The target was N-glycosylase/DNA lyase.

Target sequence: MRELKGVRFKKNKAKYIIEARKTFTRENEIRIKSVISSFSDSKKAREWLVKNVKGMGYKEASHFLRNIGFGEDLAILDRHILKNLRLLGVIEDIPKTLTKKRYMEIENKMRKFSRKIGIPLSHLDLLFWSKETGEIFK

Starting binder, a 91-residue minibinder: QDELFRKLFIEAFIILYEQAKENYDKGDLSGIDEDKFAKIAKEILKKYGVDDPKVIKQFLRLVAILAVAIKNFRKFKPVLQSVYNFVKKEQ

Folding the sequences together gives this model.
């Protein structure tokens, strides 16, 4: 097994990274892309990923679909995005646990806000990311 | 009401982007100061006669988020340009 360069993990984190790599092996990626191509609805494709790919949560599945051009209307709800949504009053609180129900509710609120300001959800995501990156690297 | 908020955002973004791009093209690294962001936002609110405190608060917070990216225009130019092109095309 090839060691992950530039990263030294605690035992538990290394185990999860190895498991994620097994999930995303080349053969699995080809099979997953074949299944994904059968969906016309990116939300349904995401549900399939979460249910059928070990180690795949909603954030990871949304990111995967975004990377292959099928997730432009799916939110990648990391801590930076949640902070900006709270700042804007789109959500009142950042949940301690991001359950399926909570993920869908926040995503819908973010989508409604992106429509309100007139840009796609993916563009709003990029603007939020640039704010957090700017603060971190000042 | 959604149409109004969209106009507020689009106008703020275009003004800030174009000022930042002009400064960038001239090699001016001073950027746009914090008082100018607030002044532009207040002028836009006045132009459209916005009095609802909830709308004002949300808009000012949105402009504050934009200000961070705009102040770092050199670093975030590809993102800002992508948004600018989208906004101009949809007008």
């Amino acid at each position: 097994m090839r060691e992950l360069k530039g990263v030294r993990f605690k035992k538990n984190k290394a185990k999860y990274i190895i498991e994620a790599r097994k999930t995303f092996t080349r053969e699995n990626e080809i099979r997953i892309k074949s299944v994904i191509s059968s969906f016309s609805d990116s939300k349904k494709a995401r549900e399939w990923l979460v249910k059928n790919v070990k180690g795949m949560g909603y954030k990871e599945a949304s990111h995967f679909l975004r990377n292959i051009g099928f997730g432009e209307d799916l939110a990648i709800l990391d801590r930076h995005i949640l902070k900006n949504l709270r700042l804007l009053g789109v959500i009142e609180d950042i949940p301690k646990t991001l359950t399926k129900k909570r993920y869908m509710e926040i995503e819908n609120k973010m989508r409604k806000f992106s429509r309100k300001i007139g840009i796609p959800l993916s563009h709003l995501d990029l603007l939020f990311w640039s704010k957090e990156t700017g603060e971190i690297f000042k | 009401q959604d149409e109004l908020f969209r106009k507020l955002f689009i106008e703020a973004f275009i003004i800030l982007y174009e000022q930042a791009k002009e400064n960038y093209d001239k090699g001016d690294l001073s950027g746009i100061d914090e008082d100018k962001f607030a002044k532009i936002a207040k002028e836009i609110l006045k132009k459209y006669g916005v009095d609802d405190p909830k709308v004002i608060k949300q808009f000012l917070r949105l402009v504050a988020i934009l200000a961070v990216a705009i102040k770092n225009f050199r670093k975030f130019k590809p993102v800002l340009q992508s948004v600018y092109n989208f906004v101009k095309k949809e007008q």

Every structure and every effect on binding described here was predicted by computer, and none was measured.

The first mutant combined Q58A and K75G, both in helix 3 of the binder. Q58 had hydrogen-bonded to the target's K116 and the backbone of its L88 while resting against F113, whereas K75 had only grazed the target's T133. The pair was predicted to impair binding severely, and the starting design remained the incumbent, the best design so far. No reliable pose emerged. Losing the glutamine's hydrogen bonds was a plausible cause, although glycine also tends to destabilize a helix.

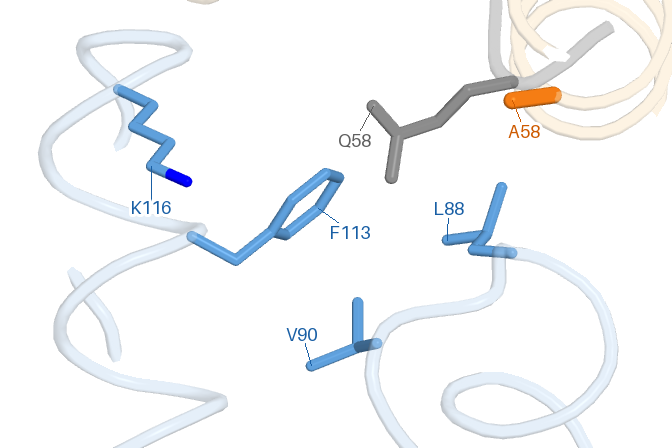
The Q58A site with the target's L88, V90, F113 and K116, where the old side chain is gray, the new one orange and the target's residues blue. Here and below, any dashes link polar atoms that lie close in one sampled model; the text goes by what most predictions agree on, which may be fewer bonds.

F86R and E90L were made near the end of helix 3. F86 had lain against the target's I119 and P120, and E90 had no consistent partner on the target. Predicted affinity rose, and this mutant became the incumbent. R86 kept the phenylalanine's partners, presumably using the long hydrocarbon stem of arginine, and L90 reached the target's G118. A glycine leaves its backbone exposed, so a nonpolar side chain may have found room to lie close there. The contributions of the two mutations could not be separated.

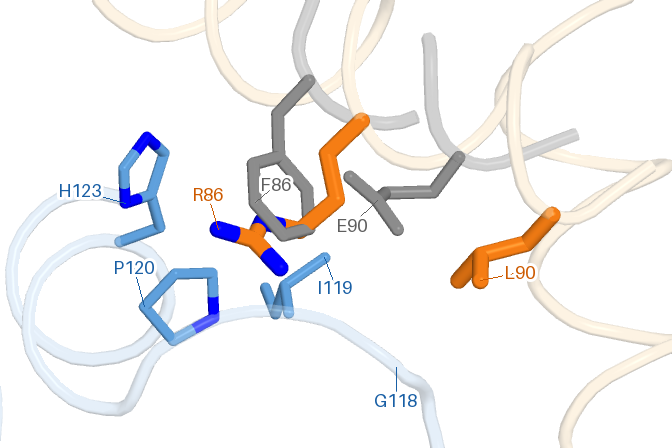
F86R and E90L beside the target's G118, I119, P120 and H123.

Next came K75T and P78S, also in helix 3. K75 had by now settled against the target's G134, hydrogen-bonding to its backbone, and P78 had touched the target's I136. The modelled interface improved, and both mutations were kept. Neither new residue held a steady contact, so the gain was not explained by these sites directly. Elsewhere, the binder's R61 met the target's L88 and its A69 met S130 and K131, while its S82 lost a hydrogen bond to H123. Proline lacks a backbone NH to donate, and removing it may have let the helix seat differently.

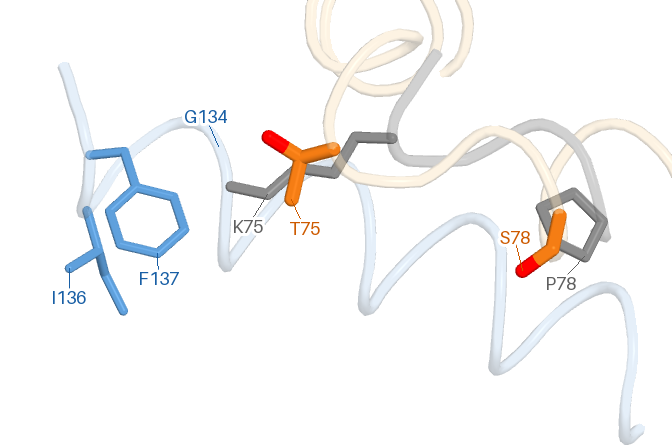
K75T and P78S with the target's G134, I136 and F137.

T75R and F76V altered adjacent positions. T75 had no regular contact, and F76 had packed against the target's S130 and T133. This mutant was superior by the score and took over as incumbent. The smaller valine retained both partners, R75 reached the target's F137, and the binder's R86 formed a salt bridge with the target's E72, although a few contacts elsewhere lapsed. Longer reach at 75 or less bulk at 76 could each have helped.

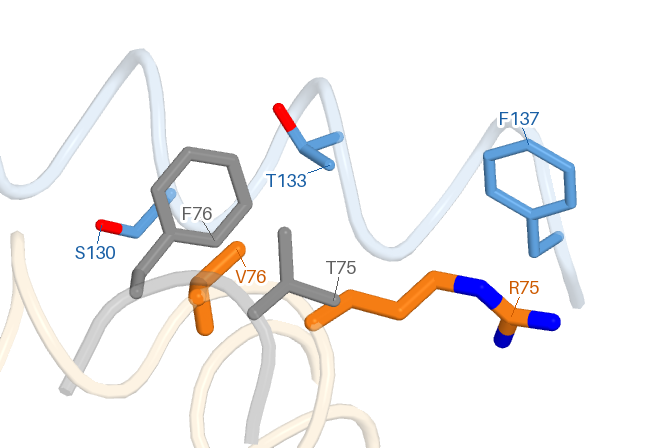
T75R and F76V near the target's S130, T133 and F137.

F5M, in helix 1, was paired with Q58L. F5 had covered the target's F113, K116 and I117, next to where Q58 made its hydrogen bonds to L88 and K116. Predicted affinity fell sharply, and the incumbent stood. M5 touched only K116, and L58 only F113. Leucine is close to glutamine in size, but its side chain cannot hydrogen-bond, and flexible methionine lacks the flat face of a phenyl ring. Either loss might have weakened this shared patch.

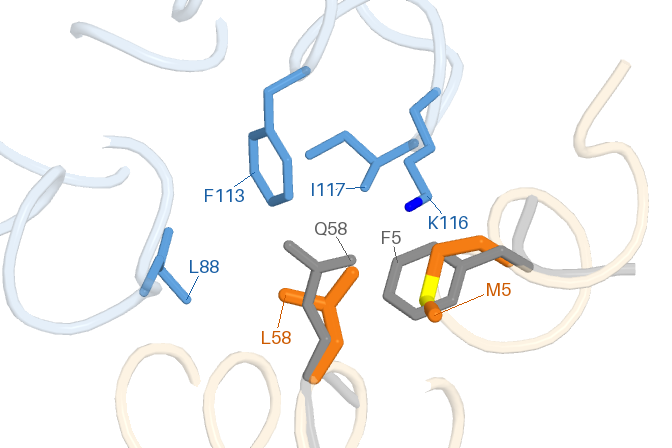
F5M and Q58L with the target's L88, F113, K116 and I117, the old binder laid onto the new pose.

Another mutant carried F5W together with R61H in helix 3. F5 had the same partners as before, and R61 had leaned on the target's L88. The result was far inferior by the score and was discarded. W5 kept K116 and I117 but missed F113, H61 moved to the target's L87, and the binder's Q58 lost its bond to K116. Like methionine, tryptophan failed to reach F113, which suggested that phenylalanine fitted this spot particularly well. The shorter side chain at 61 may have shared the blame.

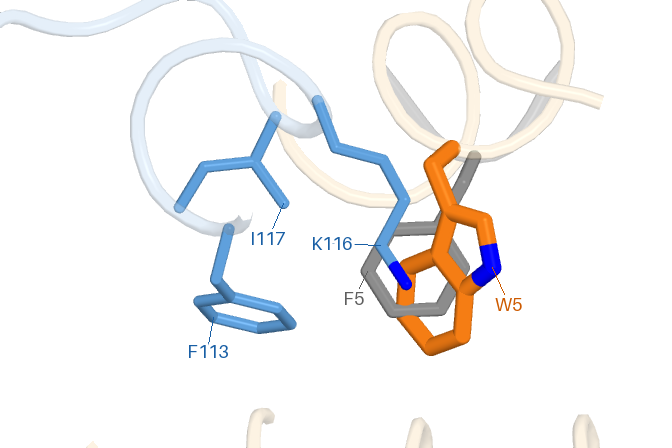
F5W against the target's F113, K116 and I117.

A69V was tested alone. The alanine, in the middle of helix 3, had contacted the target's S130 and K131. The mutation was predicted to improve binding and was carried forward. V69 touched only K131, but the binder's R61 and R75 hydrogen-bonded to the target backbone at L87 and G134 respectively, and its V76 reached G134. Meanwhile the binder's F9, F13 and L66 drew away from the target's L127. The extra bulk seemed to adjust how the helix sat, trading some nonpolar packing for backbone hydrogen bonds.

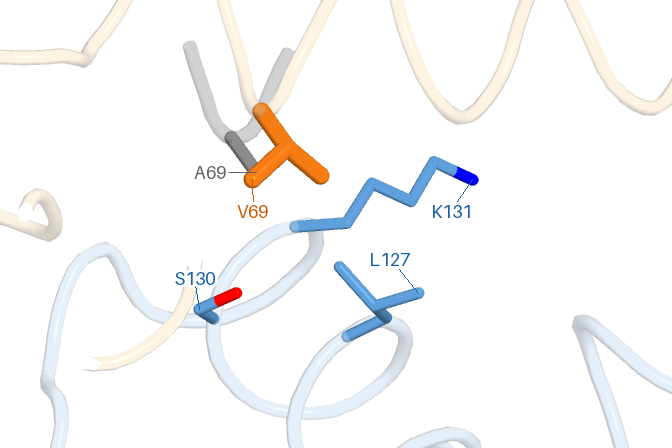
A69V beside the target's L127, S130 and K131.

R6K in helix 1 and K77R in helix 3 exchanged one basic residue for the other. R6 had hydrogen-bonded to the backbone of the target's R115 and K116 and lain along K116, I117 and G118, while K77 had no lasting contact. Predicted affinity was essentially unchanged, so the incumbent was retained. K6 preserved the packing without the hydrogen bonds, and R77 stayed off the target. Those bonds may have been dispensable, or a new one from the binder's R86 to the target's G118 backbone may have compensated.

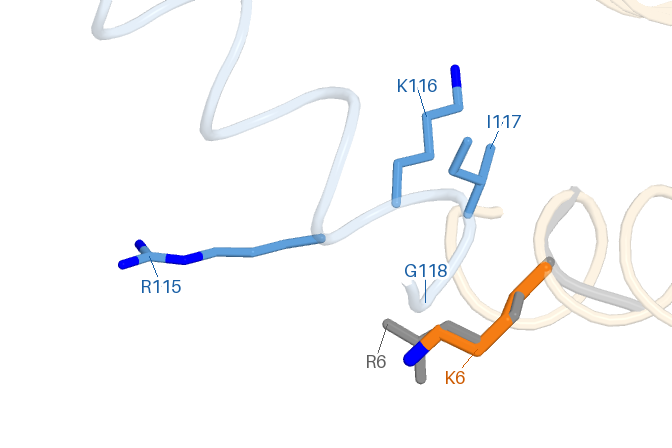
R6K along the target's R115, K116, I117 and G118.

R6Y and L90Y placed tyrosines at two positions that had both touched the target's G118, with R6 also bonding to the backbone just before it. The modelled interface deteriorated, and neither was adopted. Y6 still lay on I117 and G118, but its only hydrogen bond ran from its own backbone to that of K116. Y90 made no steady contact, and the binder's D2 left K116. Stiff rings perhaps followed this edge of the target less well than the aliphatic side chains had.

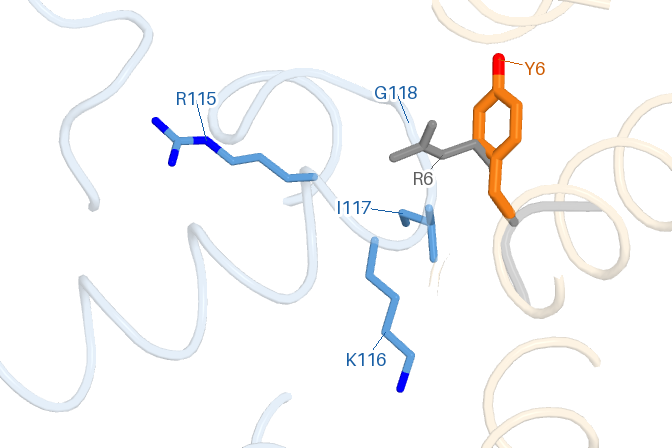
R6Y with the target's R115, K116, I117 and G118.

D2N changed a single residue at the start of helix 1, where the aspartate had rested against the target's K116. It proved inferior by the score and was dropped. N2 still touched K116, but farther away the binder's R75 lost its bond to G134 and its V76 lost G134 and I136. Asparagine has nearly the same shape as aspartate without the charge, so attraction to the lysine may have mattered, even though no salt bridge had been seen.

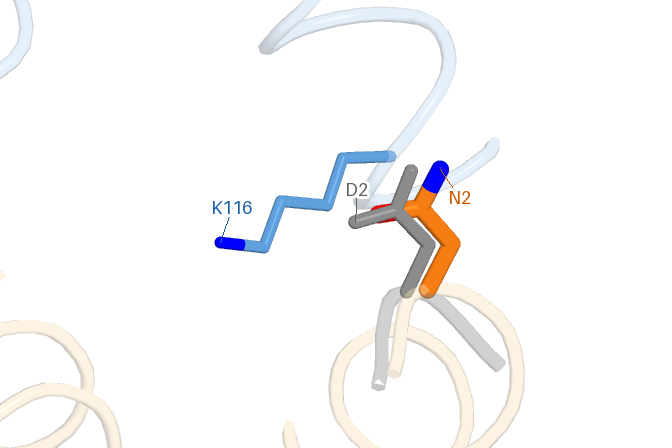
D2N next to the target's K116.

V79Y and V83L enlarged two residues a turn apart on helix 3. V79 had packed against the target's L126 and I136, and V83 against H123 and L127. By the score this mutant was about level with the incumbent, which stayed in place. Y79 kept its partners, added L127 and hydrogen-bonded to the backbone of H123 and L127. L83 sat on I119 and H123, while the binder's V76 lost S130 and G134. The surface evidently had room for larger, mostly nonpolar side chains, but gains here may have been offset nearby.

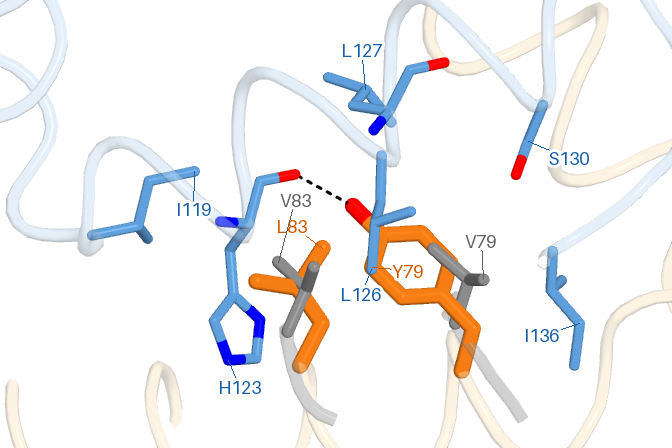
V79Y and V83L among the target's I119, H123, L126, L127, S130 and I136.

Q58W, made alone, replaced the glutamine that linked the target's L88 backbone and K116 across F113. Predicted affinity dropped steeply, and the mutation was rejected. W58 packed against F113 and I117 without either hydrogen bond, and the binder's F5 lost those very residues, as though crowded out. Alanine, leucine and tryptophan at 58 had now all appeared in much poorer designs, with only tryptophan tested in isolation. The simplest inference was that the site needed glutamine's polar amide, which nonpolar bulk could not replace.

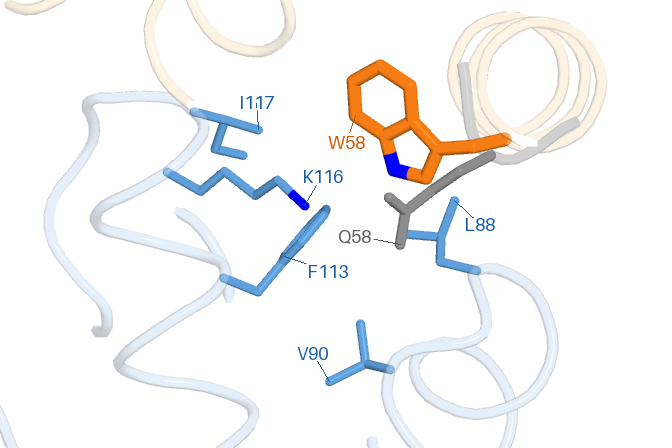
Q58W with the target's L88, V90, F113, K116 and I117.

R75S was combined with V83E. R75 had hydrogen-bonded to the target's G134 backbone, and V83 had sat against H123 and L127. The modelled interface deteriorated badly, leaving the incumbent unchanged. S75 merely brushed G134 and I136, and E83 hydrogen-bonded to H123 but gave up the valine's packing. An earlier incumbent had managed with a short threonine at 75, so suspicion fell mainly on the glutamate. A charge in largely nonpolar surroundings must shed water, a cost that a hydrogen bond may not repay.

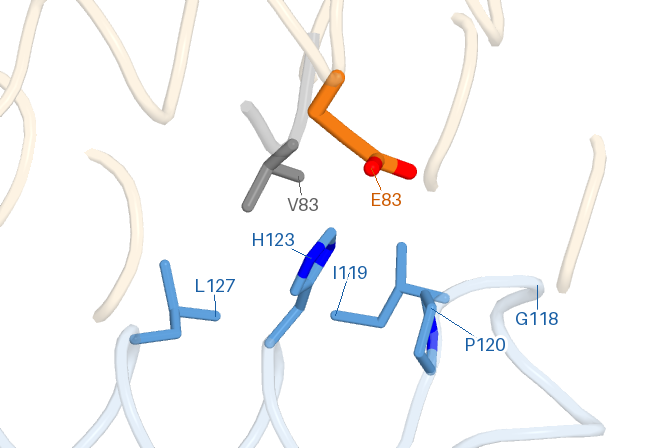
V83E near the target's G118, I119, P120, H123 and L127.

V79Q put an amide where valine had touched the target's L126 and I136. It was predicted to impair binding and was not kept. Q79 held on to L126 alone, and the binder's R75 and V76 also lost their hold on G134. Since tyrosine had been tolerated here alongside V83L, size was an unlikely cause. More probably, glutamine offered too little nonpolar surface to a leucine and an isoleucine.

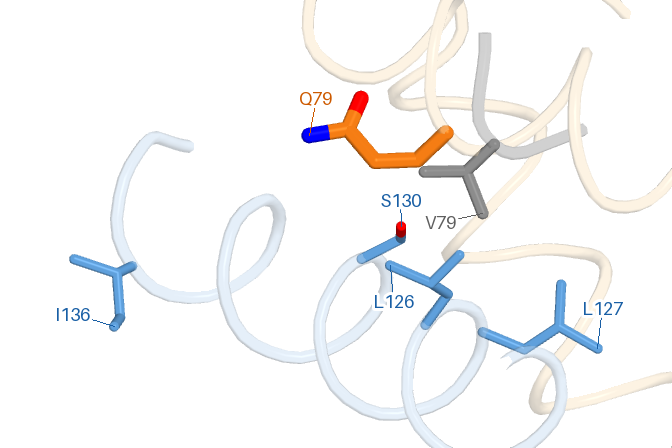
V79Q with the target's L126, L127, S130 and I136.

L80R and V87P changed two helix 3 residues that had made only glancing contact, with the target's L127 and I119 respectively. This mutant was greatly inferior by the score and was set aside. The binder shifted its pose. R80 formed salt bridges with the target's D78 and D125, made a backbone hydrogen bond with H63 and packed against I76, L126 and W129, while P87 had no steady partner. The binder's F5 lost F113, and its R6 lost I117 and the bond to K116. The arginine may have pulled the binder out of position, or the proline may have distorted the helix.

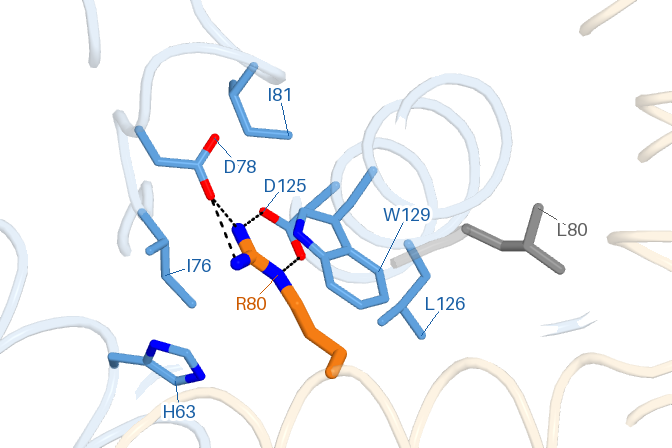
L80R with the target's H63, I76, D78, I81, D125, L126 and W129, the old binder laid onto the new pose.

R6K returned, this time with V79K. R6 had bonded to the backbone of the target's R115 and K116, and V79 had bridged L126 and I136. Predicted affinity fell, and the incumbent held. K6 lay on I117 and G118 with a backbone-to-backbone bond to K116, and K79 touched only L126. R6K had done no apparent harm in its earlier pairing, which made V79K the likelier cause. Like glutamine, lysine brought a polar tip to a nonpolar site and lost I136.

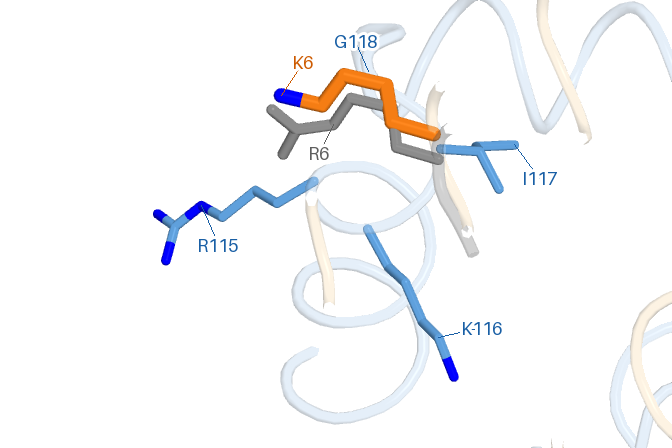
R6K beside the target's R115, K116, I117 and G118.

L62R and R86N were made far apart along helix 3. L62 had packed against the target's L88, and R86 against I119 and P120. The combination was predicted to impair binding drastically and was discarded. No pose could be assigned with confidence, so any explanation was tentative. Arginine at 62 would have brought charge to a leucine-to-leucine contact, and asparagine may have been too short and polar to cover what phenylalanine and arginine had both covered from position 86.

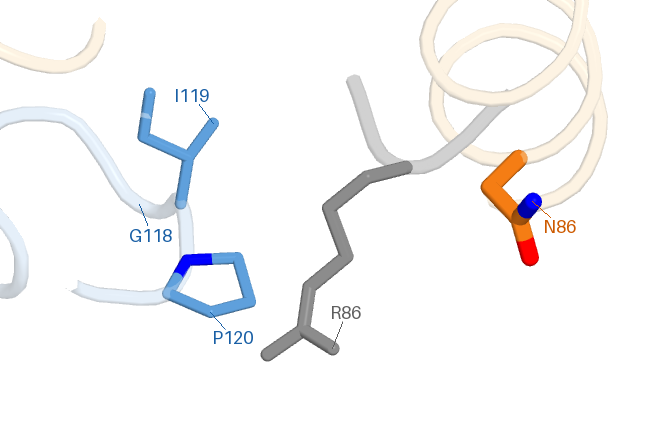
R86N with the target's G118, I119 and P120, the mutant laid onto the earlier design's pose.

The best design overall was the incumbent established by A69V. Relative to the start it carried A69V, K75R, F76V, P78S, F86R and E90L. It was far superior by the score, and its interface was predicted with confidence.

Final binder: QDELFRKLFIEAFIILYEQAKENYDKGDLSGIDEDKFAKIAKEILKKYGVDDPKVIKQFLRLVAILAVVIKNFRRVKSVLQSVYNRVKKLQ

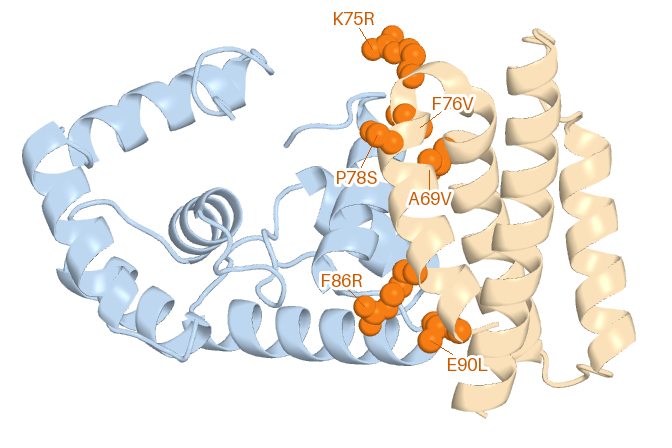
The whole final complex, with the target pale blue, the binder pale orange and the side chains that differ from the start as orange spheres.

The predictions favored a binder that gripped the target's L88 and its F113, K116 and I117 patch with both helix 1 and helix 3. Glutamine at 58 supplied hydrogen bonds there, supported by phenylalanines at 5 and 9, leucine at 62 and arginine at 61. Aspartate was preferred to asparagine at 2, and a long basic side chain suited 6.

Along helix 3, the modelled interface favored nonpolar residues: valine at 69 against the target's K131, valine at 76 by S130 and I136, and valines at 79 and 83 over H123, L126, L127 and I136, where larger replacements brought no net gain. Arginine at 75 reached the G134 backbone, and arginine at 86 with leucine at 90 covered G118 to P120, although these were only ever introduced in pairs of mutations.

The predictions argued against replacing Q58, neutralizing D2 or putting glutamine or lysine at 79. On the less direct evidence of paired mutations, they also disfavored replacing F5, adding charge at 62, 80 or 83, placing tyrosines at 6 and 90, shortening 86, and introducing proline or glycine into helix 3.